The target, a polymerase nucleotidyl transferase domain-containing protein from the Rhizobium/Agrobacterium group (possibly one domain of it): MTTRLDRRQVIERLRDDAEAVRSCGATSLYVYGSVARDEAVTTSDIDLFIDYDPASRFNAFDLIGIKLMLEKHLETPVDITTRDGLHPQLKASIEASAVRVF

The starting binder, a nanobody of 126 residues: QVQLVESGGGPVEAGGSLRLSCAASGRTDSNHGMAWFRQAPGKEREFLSVLFWRVDVASIADSVKGRFTMSRDPAKITVYLQMNGLKPEDTAVYYCAAANGRSRYSVSPPEGYVDWGQGTQVTVSS

In silico complex, binder last:
């Protein structure tokens, strides 16, 4: 029994959902936090942020829908936001260490 | 605009079940979510559930979790609210609502929904 979430496995599973995530309006997907540092355990949340086209109809319903769909597929809590929704004091460090899924 | 028609309400005994339906018609190509609310006399509308249309996943309010479930017909733009273990406090007018367009708000406030049905009465007797 493993208590770690392997970064490569998480990224591969996220890529399996890339088409679904794009269809909701995301133009990119990044993982950050403990998964990006390869320090995650099975009780860790998966921290994600996305880009979207600001001229599109992307909204809170799409973002929450992506969260719930990924949580169902990954069987793990997901914390997802947009790039401009990242905490201002942490944004630069998050962007520097984030791993691009697509 | 989206036109919404609820059905399936009526009287039911405590402990019983009902299934509400909401059929959507009109301009539905921008539908991001469909929700159920209810309003008891003298109270504000209460959020019950929302189905996120593109991913076919529902979120249910804590107050009814375990008793109510939400689903859709994959062949149509129709959502359902299955209500089990009904109590007299569930007596209310039940409303279907649709979120169409740019909403930057959370999914539980009624202000995030632009189209509403006329409502269907559910009356739970003891």

The site comprised target residues S23, C24, S56, A60, F61, D62, I64, G65, L68 and M69 in helices, with R57 and N59 in a loop. The nanobody's CDR1 lay beside target R57, N59, F61 and D62. In CDR2, binder F52, V55 and V57 covered a largely nonpolar surface running from target F61 to M69, while binder R54 formed a salt bridge with target D62. CDR3 gathered around target F61 and hydrogen-bonded to target S56 and N59.

Every structure and binding outcome described here was computed, not measured. Residues are numbered sequentially along each chain, not by an antibody scheme. Each step changed the working design, meaning the best binder up to that point.

Step 1, R27E in CDR1, was predicted to weaken binding. Binder R27 had sat near the like charge of target R57, so a glutamate might have seemed a natural partner. Yet the changed nanobody could not be placed reliably on the target, leaving no contacts to explain the result. The starting sequence remained the working design.

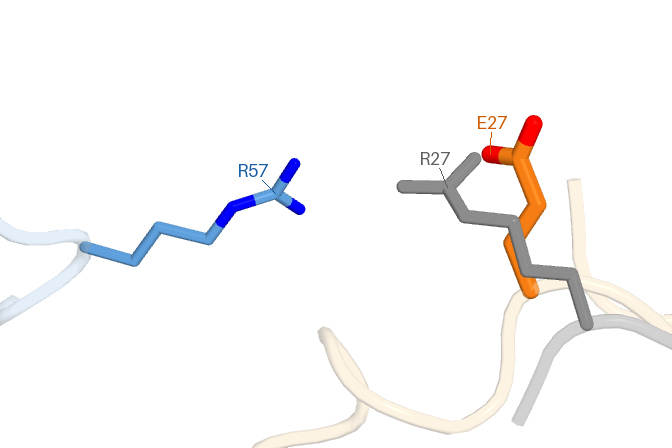
R27E near target R57, with the old side chain in gray, the new one in orange and the target in blue. These views use one predicted model apiece and draw its polar contacts as dashes; a bond that most other predictions lack is treated as absent in the text.

Step 2, H32R/V107P, was predicted to strengthen binding greatly, and it became the working design. In CDR1, H32 had hydrogen-bonded to target D62. The longer, positively charged arginine made a salt bridge there and also reached the backbone of target R57. In CDR3, V107 had touched target F61, whereas the proline ring lay against both F61 and I64. The backbone hydrogen bonding to target N59 also shifted from binder G101 to N100 and S103. Charge pairing and broader nonpolar contact were both plausible contributors, but the changes came together and neither could take the credit alone.

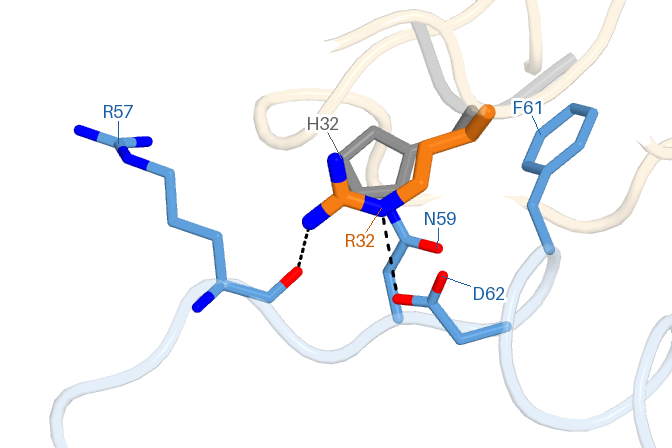
H32R with target R57, N59, F61 and D62.

Step 3, R32H/V57I, was expected to hurt badly and was dropped. Restoring histidine traded the salt bridge with target D62 for a hydrogen bond, and binder S103 lost its backbone bond to target N59. In CDR2, isoleucine met target L68 and M69 just as valine had. The contacts pointed toward the missing arginine, although a cost from the larger isoleucine could not be excluded.

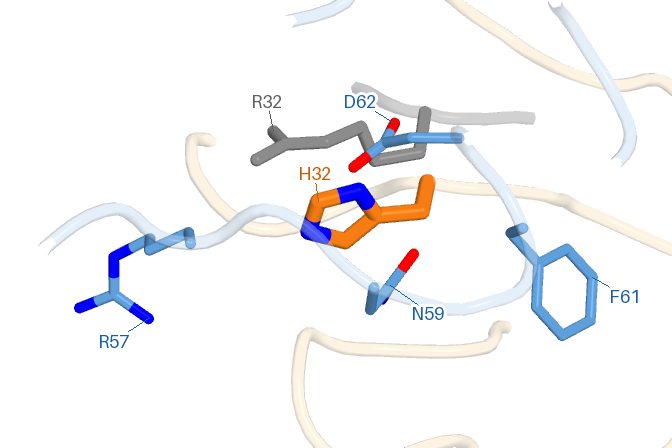
R32H among target R57, N59, F61 and D62.

Step 4, R32N/F52N, sharply weakened predicted binding and was set aside. Binder R32 had paired with target D62, and F52 in CDR2 had spread its ring over target F61, I64, G65 and L68. No dependable model of the new complex emerged. Asparagine, being short, polar and neutral, probably suited neither role, but the two effects could not be separated.

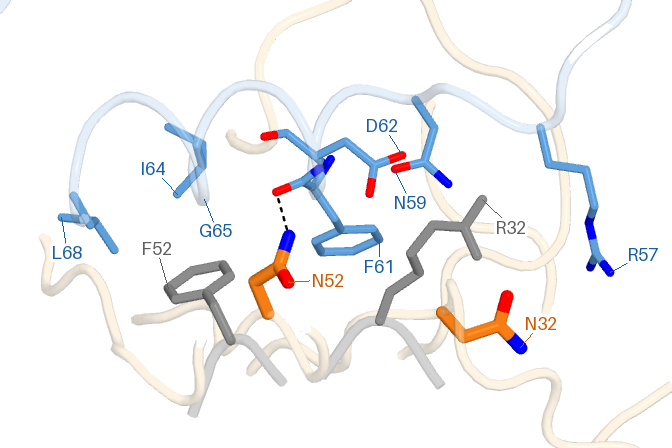
R32N/F52N with target residues including F61, D62, I64 and L68.

In step 5, V55T was predicted to weaken binding greatly, so valine stayed. This CDR2 residue had rested on target G65 and M69, and with threonine the binder's position became uncertain. Threonine is close to valine in shape but has a hydroxyl in place of a methyl, which suggested that this nonpolar patch tolerated a polar group poorly.

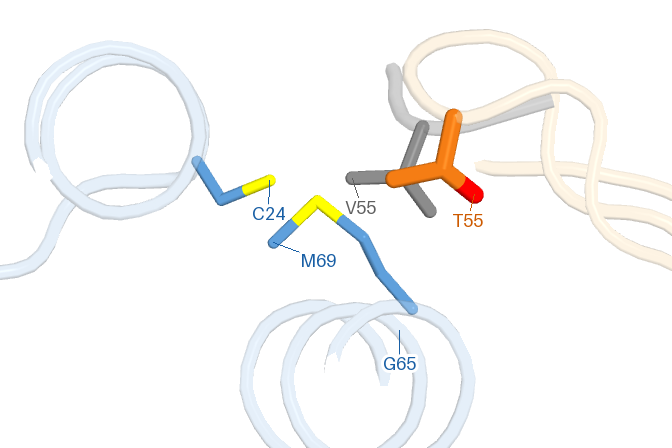
V55T beside target C24, G65 and M69.

Step 6, R102D in CDR3, was expected to help and was carried forward. Binder R102 had only grazed target R57, whereas the aspartate formed a salt bridge with it. Replacing a positive neighbor of that arginine with a negative partner was the likely source of the gain.

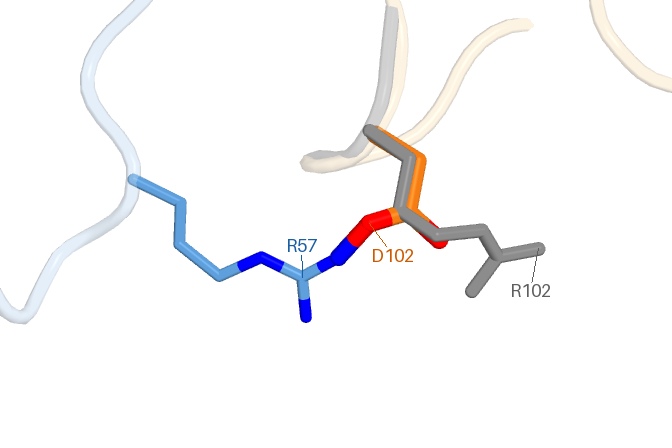
R102D next to target R57.

Step 7, G112A in CDR3, was expected to hurt considerably, and glycine was kept. G112 had made only glancing contact with target F61, and the added methyl settled against the ring. However, binder N100 and S103 lost their backbone hydrogen bonds to target N59, with G101 bonding there instead. Even a small side chain apparently disturbed the loop, at a cost that the new contact did not repay.

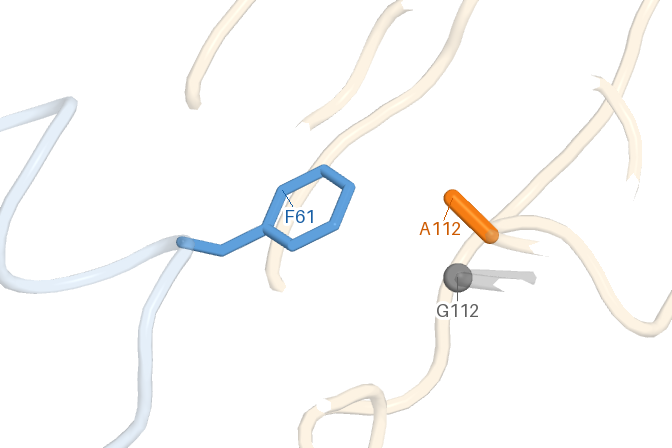
G112A next to target F61.

With S30D in step 8, binding was predicted to strengthen. Serine at this CDR1 position had no consistent partner in the working design, while aspartate made a salt bridge with target R57. Binder R32 now also lay near that arginine, and the added negative charge may have eased their repulsion. The working design became S30D/H32R/R102D/V107P.

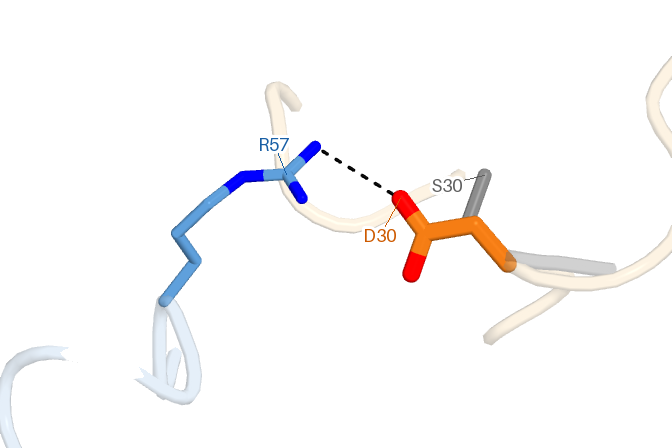
S30D beside target R57.

Step 9, G101W/D102E in CDR3, was predicted to weaken binding substantially and was discarded. G101 had brushed target R57 and N59. Tryptophan leaned on R57 and made a backbone hydrogen bond to N59, but the glutamate beside it found no steady partner, so the salt bridge from position 102 disappeared. Binder R32 also lost a hydrogen bond to the backbone of target S56. The bulky ring may have crowded out its acidic neighbor, though this step alone could not assign blame.

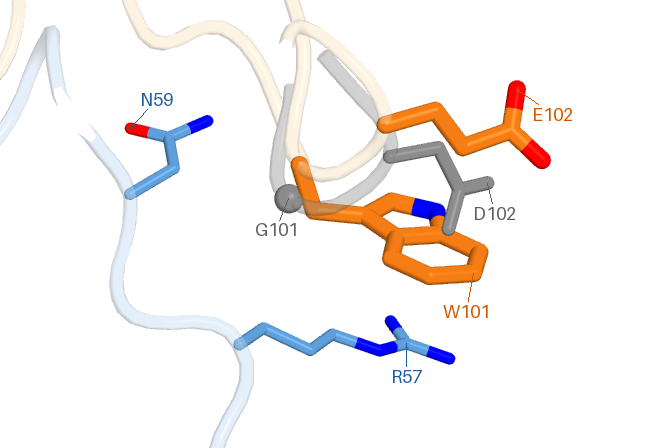
G101W/D102E with target R57 and N59.

Step 10, D102E/S106T, left predicted binding about the same, and the working design stood. Glutamate kept the salt bridge to target R57, while T106 in CDR3, like the serine before it, only skimmed target A60 and F61. Either acid therefore seemed acceptable at position 102, which made tryptophan the stronger suspect in step 9.

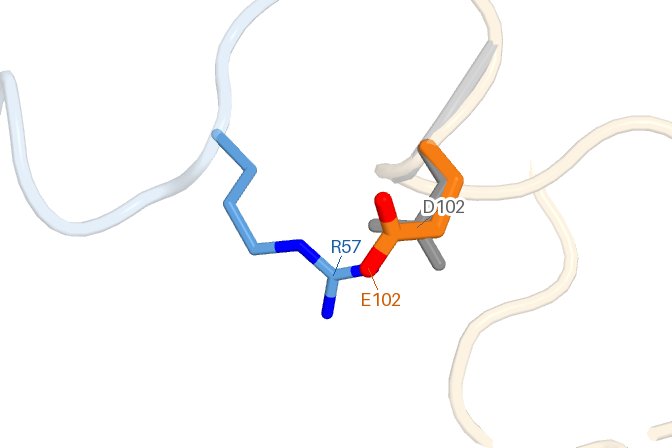
D102E beside target R57.

Step 11, G101V/G112R, was expected to hurt severely and was not kept. Binder G101 had lightly touched target R57 and N59, and G112 had done the same with target F61. The variant yielded no trustworthy arrangement on the target. Glycine allows tight spaces and unusual backbone angles, and CDR3 may have needed that freedom. Since even alanine had been costly at 112, the result said little about 101 by itself.

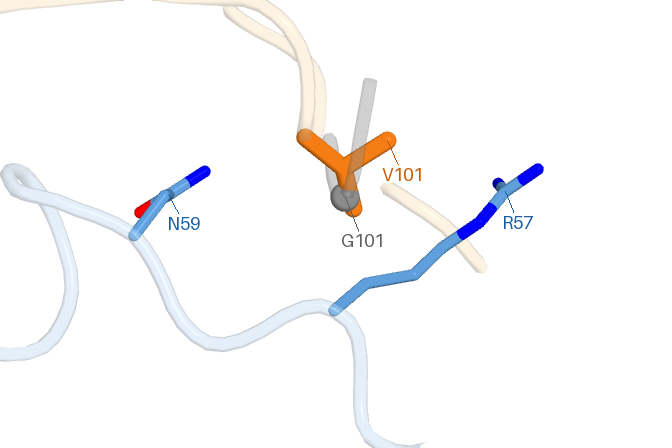
G101V with target R57 and N59.

In step 12, P107H was predicted to weaken binding markedly, so proline was retained. Its ring had fitted against target F61 and I64, whereas histidine held no lasting contact with the target. Binder S103 also came away from target F61, and binder V50 met that ring instead. The larger, more polar side chain seemed to change how the nanobody sat on this hydrophobic surface.

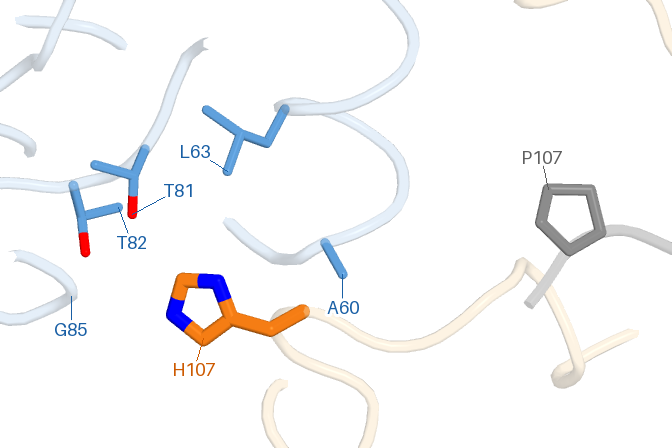
P107H, with the old binder laid onto the new pose and target A60, L63, T81, T82 and G85 drawn.

Step 13, G101Q/Y113F in CDR3, was expected to hurt a great deal and was rejected. Glutamine kept only the faint contact with target R57, and phenylalanine lay against target F61 as tyrosine had. Elsewhere, binder R32 lost its bond to target S56, N100 its bond to target N59, and S103 its contact with target F61. New contacts from binder R32 and P109 evidently did not compensate. Losing either the glycine or the tyrosine hydroxyl could have caused this rearrangement.

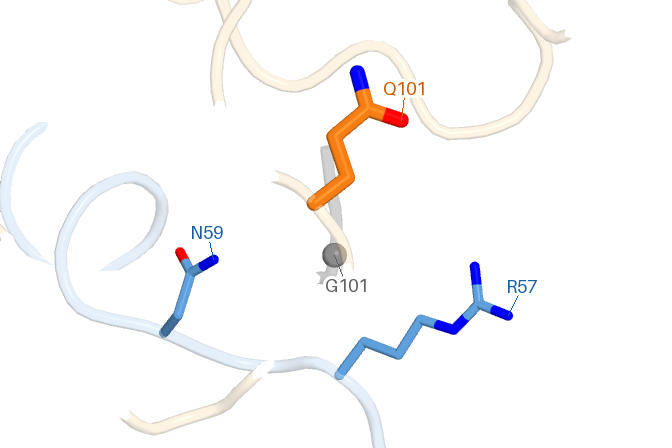
G101Q near target R57 and N59.

Step 14, S103D in CDR3, strongly weakened predicted binding, and serine stayed. Aspartate preserved the backbone hydrogen bond to target N59 but gave up serine's contact with target F61. The bonds from binder N100 to target N59 and from binder R32 to target S56 were lost too. A carboxylate was probably a poor neighbor for the aromatic ring, even though one had suited the adjacent position facing target R57.

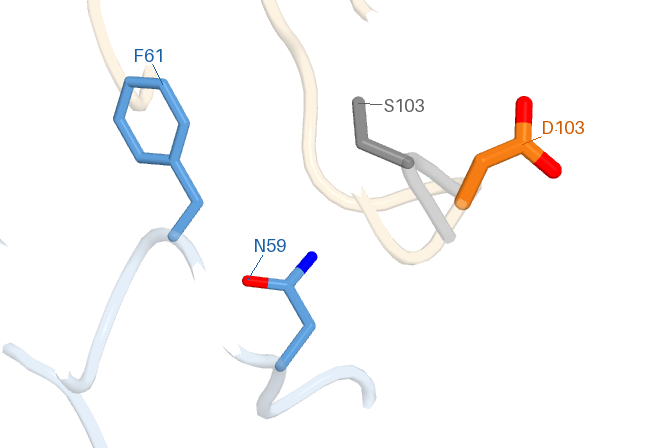
S103D with target N59 and F61.

For step 15, D30G, the prediction was much weaker binding, and the change was dropped. Glycine removed the salt bridge to target R57 and offered no stable contact in return. This agreed with step 8 on the value of an acid here, although extra flexibility in CDR1 may have added to the loss.

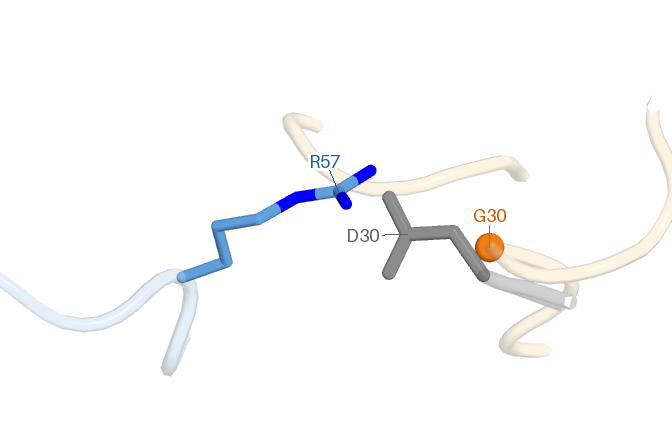
D30G next to target R57.

Step 16, V55I, was expected to hurt greatly and was not adopted. Isoleucine kept valine's contacts with target G65 and M69 and also reached target C24, while binder R54 gained a hydrogen bond to the backbone of target S23. These added contacts did not explain the outcome. Together with V55T, the result suggested a position sensitive to both size and polarity.

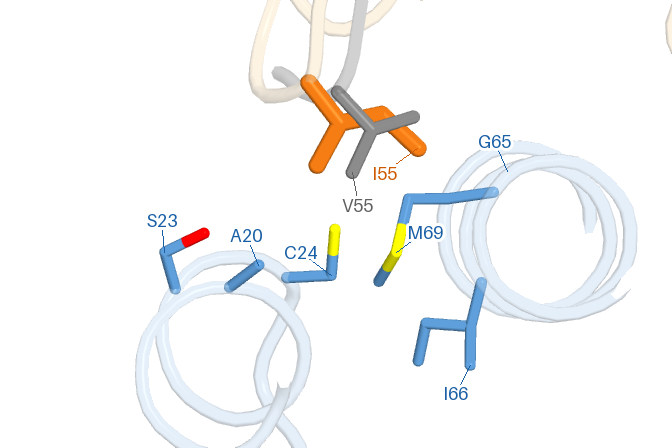
V55I among target A20, S23, C24, G65, I66 and M69.

The best design overall was the one reached in step 8, S30D/H32R/R102D/V107P. It was predicted to bind far more strongly than the starting nanobody, and its interface was modelled with confidence.

Its sequence: QVQLVESGGGPVEAGGSLRLSCAASGRTDDNRGMAWFRQAPGKEREFLSVLFWRVDVASIADSVKGRFTMSRDPAKITVYLQMNGLKPEDTAVYYCAAANGDSRYSPSPPEGYVDWGQGTQVTVSS

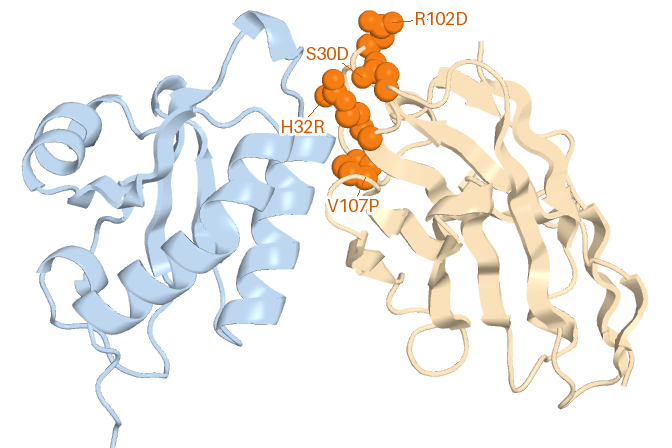
The whole final complex, with the target in pale blue, the binder in pale orange and the side chains that differ from the start as orange spheres.

Against this target, the predictions favored a close nonpolar fit bordered by well-placed charges. Binder F52, A99, S103, P107 and Y113 surrounded target F61, with F52 and the compact P107 also covering target I64, while binder V55 and V57 extended the cover toward target M69. The favored charges were arginines at binder 32 and 54 facing target D62, and aspartate at 30 with either acid at 102 facing target R57. The CDR3 backbone at 100 and 103 held target N59. For binder R54 and A99, which were never changed, the evidence was their modelled contacts alone.

The predictions disfavored a polar or larger replacement for binder V55, histidine at 107, an acid at 27 or 103, and removal of the acid at 30. They favored keeping glycine at 112 and probably at 101, although 101 was never changed alone. New contacts were no guarantee of stronger predicted binding, particularly when they came at the expense of the existing fit around target N59 and F61.